# Design review: a minibinder for an SKP1 component of Nicotiana attenuata

The target is an SKP1 component POZ domain-containing protein from the wild tobacco Nicotiana attenuata. Its site is a mostly helical surface near the C-terminus of the chain shown, addressed here by a 76-residue, three-helix binder. All structures and binding outcomes below come from computation, not measurement.

Target sequence: MSSSSVIILKSFDGETIEVEENVVYHSKLIERVCRTIEMNPRIVPLFNVRYNILAKVIDFMKHETEPLMTANGGDVRRSFHAHFLDDVDNDMMVNLVNAAHYMGVESLENYLVGAVQRNFNQNDVNSIGGYFAIP

Starting binder: SREEAEEAFVPHMSKKIVERKIEEAGGDKDAAAEAIKNFIKNVKKAAKKTKSKKIKKLLKKFAKKLEELLEELEEE

The site runs roughly from the target's Asn90 to Phe132. Each candidate carries mutations in the binder and is compared with the baseline, the best design so far, which is initially the starting binder.

## Helices 1 and 2 along Gln117 and Phe120

The first candidate is Arg20Lys + Ala46Asn + Lys49Thr. In helix 1, Arg20 hydrogen-bonds to the target's Asn110 backbone and Gln117 and lies against Val113. In helix 2, Ala46 meets the target's Phe120, while Lys49 grazes Val125, Asn126 and Ile128. Compared with the baseline, the candidate shows a predicted loss of affinity. Asn46 still meets Phe120 and Thr49 rests on Val125, but Lys20 keeps only its packing against Gln117. Losing arginine's reach and hydrogen bonds may contribute.

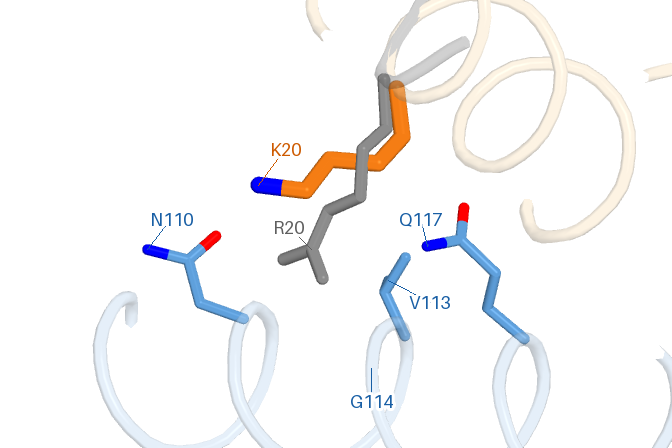
Arg20Lys near the target's Asn110, Val113 and Gln117, with the old side chain gray, the new one orange and target residues blue. These views use one predicted model apiece and draw its polar contacts as dashes; the discussion ignores those that don't recur across predictions.

## Helix 3 and its neighbours facing Phe120 and Phe132

Leu59Tyr + Phe62Ser changes two helix 3 residues: Leu59 lies against the target's Phe132, and Phe62 against Val116 and Phe120. The predicted result is a large setback, with no reliable binding arrangement. Adding bulk at one position and removing it at the next turn may disrupt this hydrophobic face.

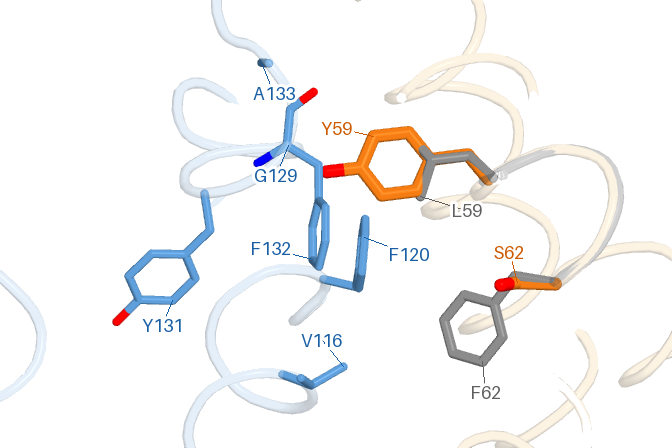
Leu59Tyr + Phe62Ser overlaid on the earlier pose, near the target's Val116, Phe120 and Phe132.

Lys21Arg + Leu58Ala + Leu59Ile alters Leu59 again, along with Lys21, which brushes the target's Gln117, and Leu58, which brushes Val94 and Phe132. Modelled affinity is far lower than the baseline's, and the placement is uncertain. Shrinking one leucine and reshaping its neighbour could loosen the binder's own core.

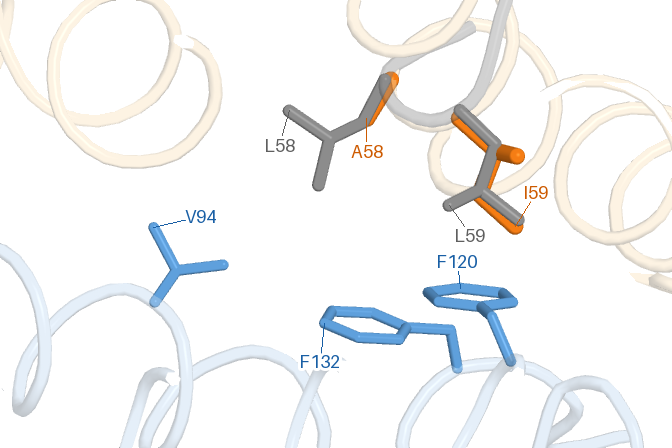
Leu59Ile and Leu58Ala on the earlier pose, beside the target's Val94, Phe120 and Phe132.

Asn38Leu + Phe62Val pairs a helix 2 residue lacking steady target contact with the ring that touches the target's Val116 and Phe120. The pair is predicted to make the binder much less potent. No dependable complex emerges, so contacts cannot show which mutation is responsible.

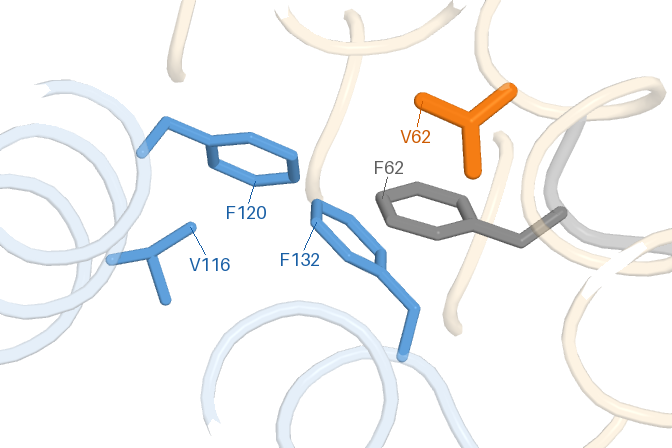
Phe62Val beside the target's Val116, Phe120 and Phe132.

Glu24Met + Leu58Val + Phe62His replaces that ring, the peripheral Leu58, and Glu24, which just reaches the target's Gln117. Against the baseline, computed affinity drops sharply, and the binder has no settled position. Valine suits a helix less well than leucine, which is one possible cost.

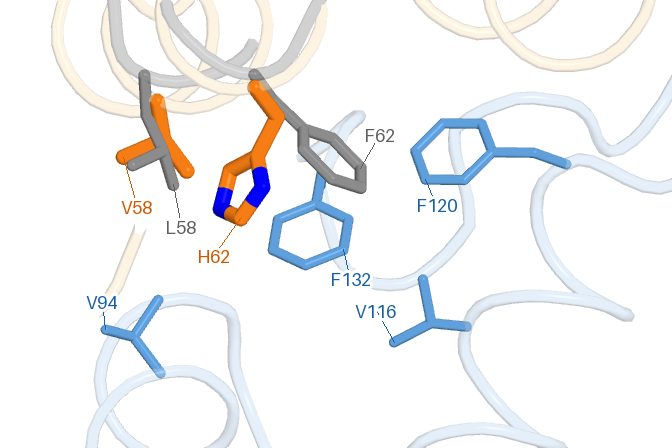
Phe62His and Leu58Val on the earlier pose, near the target's Val94, Val116, Phe120 and Phe132.

In Ala5Gly + Val43Gln + Phe62Tyr, the original Ala5 skims the target's Val94, Asn95 and Asn98, while Val43 and Phe62 both touch Phe120. The prediction is a major setback, without a trustworthy pose. Polar groups beside Phe120 may be costly to bury, and glycine may weaken helix 1.

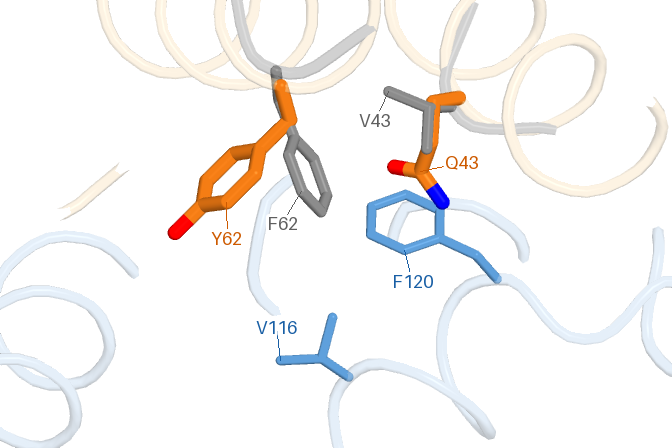
Phe62Tyr and Val43Gln on the earlier pose, with the target's Val116 and Phe120.

Ile17Thr + Asn42Asp + Leu59Ala spans all three helices. Ile17 rests on the target's Gln117, Asn42 hydrogen-bonds to the Phe120 backbone and touches Ile128, and Leu59 meets Phe132. Expected affinity is far below the baseline's, with no clear docking. Aspartate cannot donate a hydrogen bond as asparagine does, and the other mutations remove hydrophobic surface; either could matter.

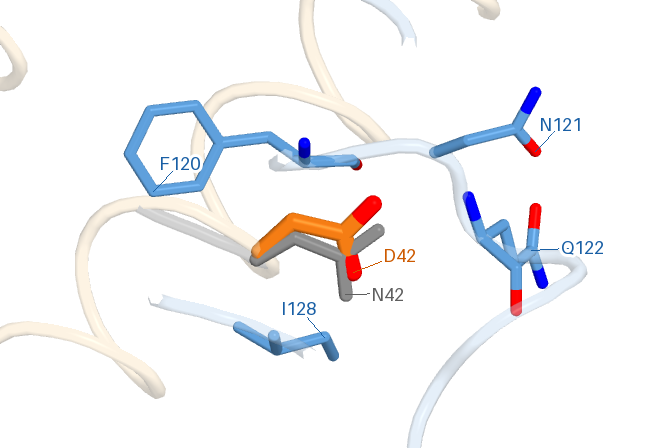
Asn42Asp on the earlier pose, near the target's Phe120, Asn121, Gln122 and Ile128.

## The rim of helix 1 and the face of helix 2

Glu6Asp shortens a helix 1 residue with no consistent target contact. It renders the binder less potent in the prediction. Asp6 grazes the target's Val94, and the binder's Lys45 leaves Ile128. These shifts explain little, though aspartate's poorer fit in helices may count.

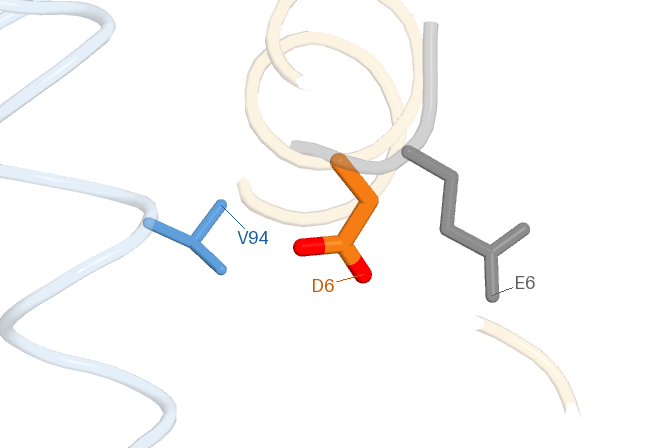
Glu6Asp beside the target's Val94.

Ile17Gln + Phe39Tyr + Ala46Val changes residues that contact the target's Gln117 (Ile17 and Phe39) and Phe120 (Phe39 and Ala46). Relative to the baseline, the candidate shows a large predicted loss of affinity, and its pose is unresolved. Extra polarity and a branched side chain may fit poorly in this close-packed region.

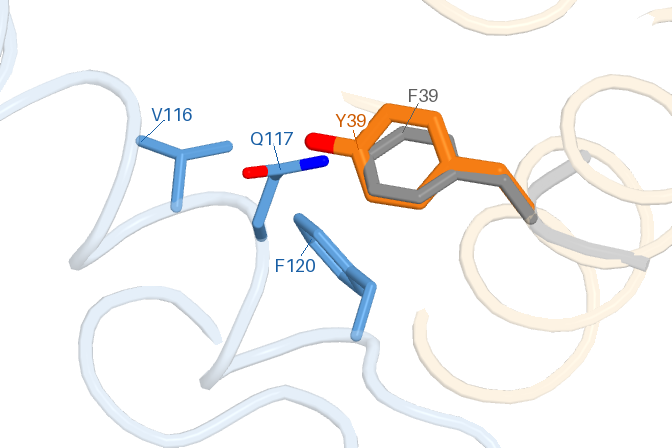
Phe39Tyr on the earlier pose, with the target's Val116, Gln117 and Phe120.

Lys49Glu + Leu58Ile alters two light contacts, Lys49 near the target's Val125, Asn126 and Ile128, and Leu58 near Val94 and Phe132. The computed outcome is a severe setback, with no convincing complex. Such slight contacts do not account for it; charge reversal or altered core packing might.

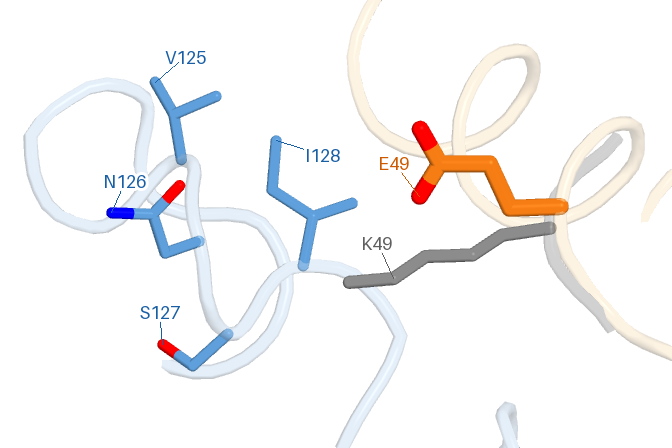
Lys49Glu on the earlier pose, near the target's Val125, Asn126, Ser127 and Ile128.

Ala46Ser adds a hydroxyl to the small residue against the target's Phe120. Predicted affinity is higher, and this candidate becomes the baseline. Ser46 keeps that contact and the binder's Lys16 gains one with the target's Glu109, while Lys45 loses Ile128, and Ile55 and Leu59 lose their packing on Phe132. The mutation alone earns the gain, but the contacts do not reveal why.

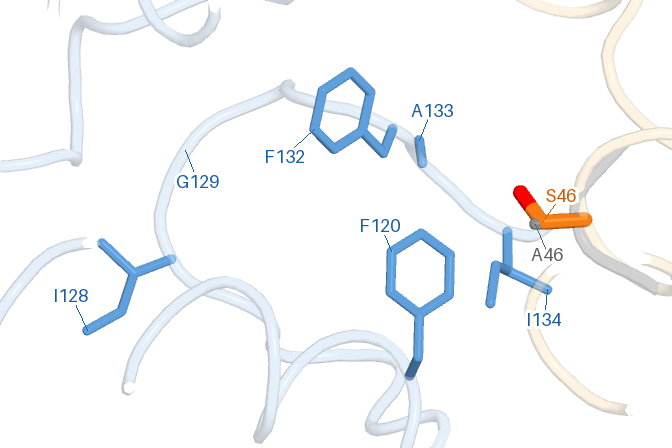
Ala46Ser among the target's Phe120, Ile128, Gly129 and Phe132.

## The surface from Asn90 to Glu109

His12Ile + Ile55Phe changes His12 in helix 1, now resting on the target's His101, and Ile55 in helix 3, resting on Asn90. The pair is predicted to make the binder more potent, and both join Ser46 in the baseline. Ile12 touches His101 and Glu109, and Phe55 reaches Phe132 as well as Asn90. The binder's Ile17 gains the target's Val116, while Lys16 leaves Glu109. Fuller nonpolar packing plausibly helps, though neither mutation is isolated.

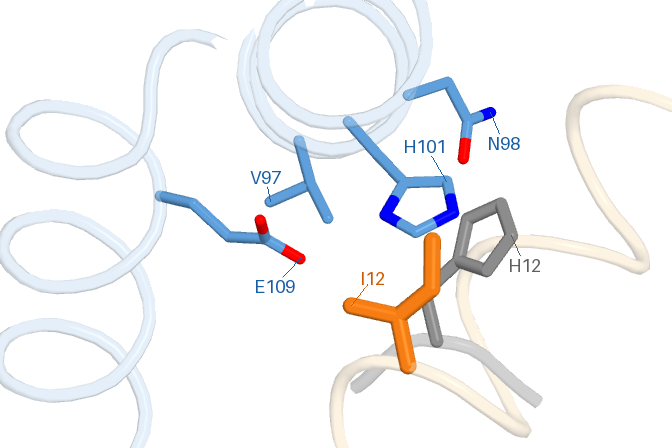
His12Ile near the target's Val97, Asn98, His101 and Glu109.

Ala5Asp puts a charge where alanine only skims the target's Asn98. Compared with the baseline, modelled affinity is about unchanged, and the mutation is not kept here. Asp5 forms a hydrogen bond with Asn98 that involves the backbone, and the binder's Met13 picks up the target's Leu112. An exposed hydrogen bond may add little because water competes for it.

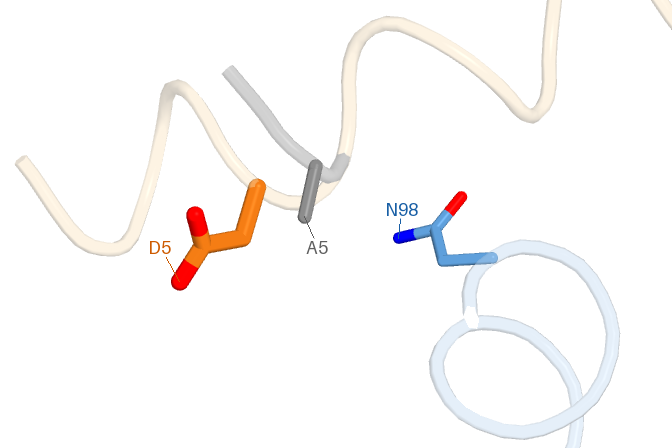
Ala5Asp beside the target's Asn98.

## Across the three helices and the loop

Lys16Glu + Asn42Asp + Leu58Arg changes charge at each position. Lys16 lies on the target's Val113, Asn42 hydrogen-bonds to the backbones of Phe120 and Gln122, and Leu58 brushes Val94 and Phe132. The prediction is a large setback, leaving no credible pose. Glu16 might repel the target's Glu109, Asp42 lacks a donor, and Arg58 brings charge to a hydrophobic patch.

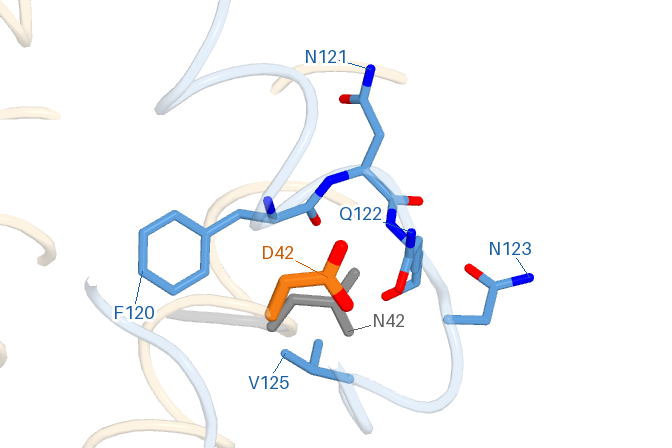
Asn42Asp on the earlier pose, near the target's Phe120, Asn121, Gln122 and Val125.

Ala5Leu + Ile12Tyr + Lys21Ala runs along helix 1. Ala5 skims the target's Asn98, Ile12 touches His101 and Glu109, and Lys21 lies on Gln117 and hydrogen-bonds to Asn121. Computed affinity is similar, so the baseline stays. Leu5 contacts the target's Asn48 and Asn98, and Tyr12 adds Val97 and a hydrogen bond to Glu109, but Ala21 loses contact. Gains and losses may cancel.

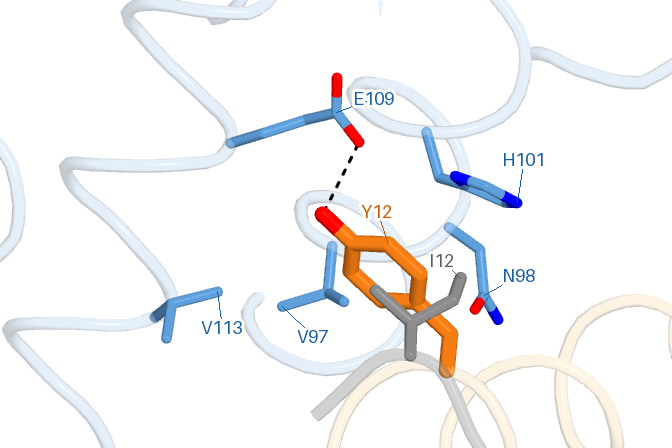
Ile12Tyr among the target's Val97, His101, Glu109 and Val113.

Lys51Leu sits in the loop between helices 2 and 3, which at this position has no steady contact with the target in the baseline. It is predicted to leave the binder much less potent. Leu51 makes no steady contact either, and the binder's Ile17 loses the target's Val116. That hardly explains the drop; the loop may need a polar residue or its positive charge.

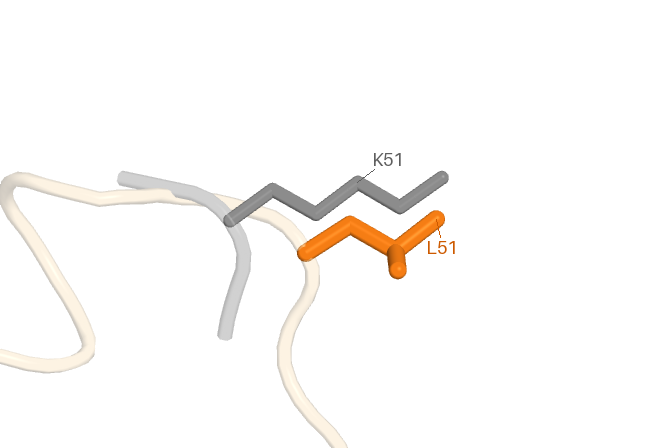
Lys51Leu, with no target residue close enough to draw.

Arg20Gln + Phe39Val + Leu59Tyr replaces Arg20, which engages the target's Asn110 backbone, Val113 and Gln117; Phe39, against Gln117 and Phe120; and Leu59, now only grazing Phe120 and Phe132. Against the baseline, the candidate shows a steep predicted loss of affinity. Tyr59 contacts both phenylalanines, but Gln20 has only a hydrogen bond to Gln117, and Val39 loses Phe120. The binder's Lys21 also switches its hydrogen bond from Asn121 to Gln117. Shortening residues 20 and 39 probably costs more than the new ring supplies.

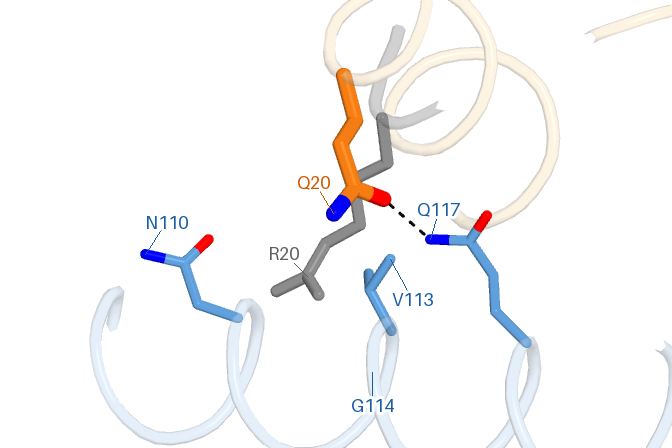
Arg20Gln near the target's Asn110, Val113, Gly114 and Gln117.

Ala5Asp + Lys21Tyr + Phe62Val revisits Ala5 by the target's Asn98, Lys21 on Gln117 and Asn121, and Phe62 on Val116 and Phe120. The predicted result is an improvement, and all three mutations enter the baseline. Asp5 again bonds with Asn98, Tyr21 preserves lysine's contacts, and Val62 has no steady target contact. The binder's Lys16 regains Glu109, Ile17 shifts from Val116 to Val113, and Arg20 nears the like-charged Arg118. Tyrosine's flat ring may suit Gln117, but no mutation can take sole credit. Phe62Val also appeared in a candidate that fared far worse, so its effect may depend on its company.

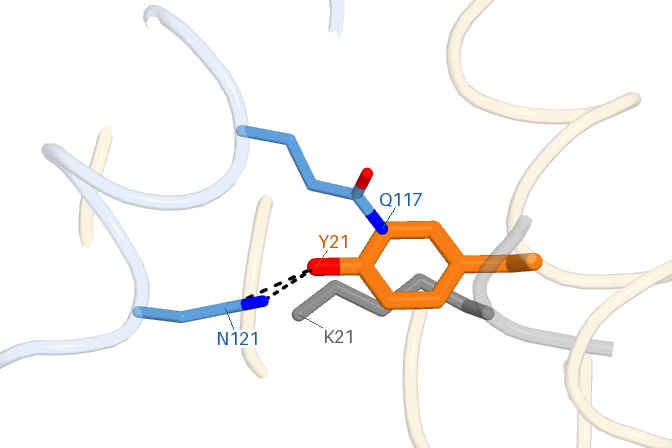
Lys21Tyr beside the target's Gln117 and Asn121.

Phe9Tyr + Met13Glu adds polarity to helix 1. Phe9 lies against the target's Val94, Val97 and Phe132, with a backbone hydrogen bond to Asn98, and Met13 covers Val97, Val113 and Val116. Modelled affinity is far lower than the baseline's. The binder adopts a different pose, with Tyr9 out of steady contact and Glu13 just reaching Asn121. Burying a carboxylate among valines is a likely penalty, and the hydroxyl may add to it.

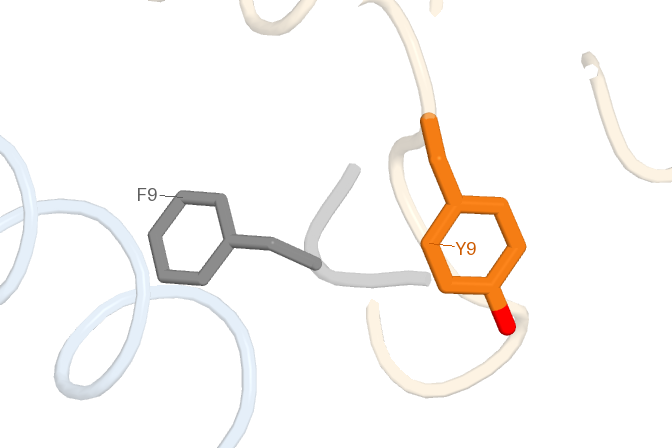
Phe9Tyr with the old binder overlaid on the new pose, and no target residue close enough to draw.

## The resulting interface

The best design carries Ala5Asp + His12Ile + Lys21Tyr + Ala46Ser + Ile55Phe + Phe62Val. It is predicted to bind far better than the starting binder, with a confidently modelled interface.

Final binder: SREEDEEAFVPIMSKKIVERYIEEAGGDKDAAAEAIKNFIKNVKKSAKKTKSKKFKKLLKKVAKKLEELLEELEEE

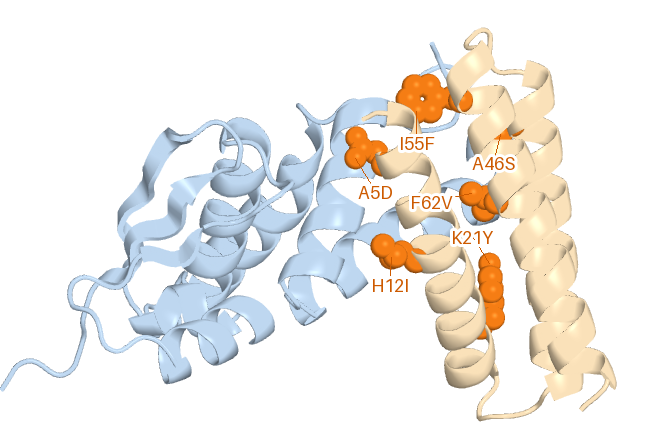
The final complex, with the target pale blue, the binder pale orange and side chains that differ from the start as orange spheres.

The predictions favor a nonpolar helix 1 face, with the binder's Phe9 and Met13 covering the target's valines and Ile17 beside Val113 and Gln117. Around the target's Phe120, they favor Phe39, Val43, a small Ser46 and Asn42 with its backbone hydrogen bond. Arg20 and Tyr21 link to the target's Asn110, Gln117 and Asn121, while Lys54 forms a salt bridge with its Asp91. In helix 3, Phe55 meets the target's Asn90, and Leu58 and Leu59 meet Phe132. Every candidate changing either leucine fares far worse, though always alongside other mutations.

Binder positions 5 and 12 appear more tolerant, and position 62 need not be aromatic in the final context. The predictions argue against charge on the hydrophobic face, aspartate at 42 and shorter residues at 20 or 39, all on evidence from combined mutations. Glu6 and Lys51 are best retained despite lacking steady contacts, since the single mutation tried at each lowers predicted affinity.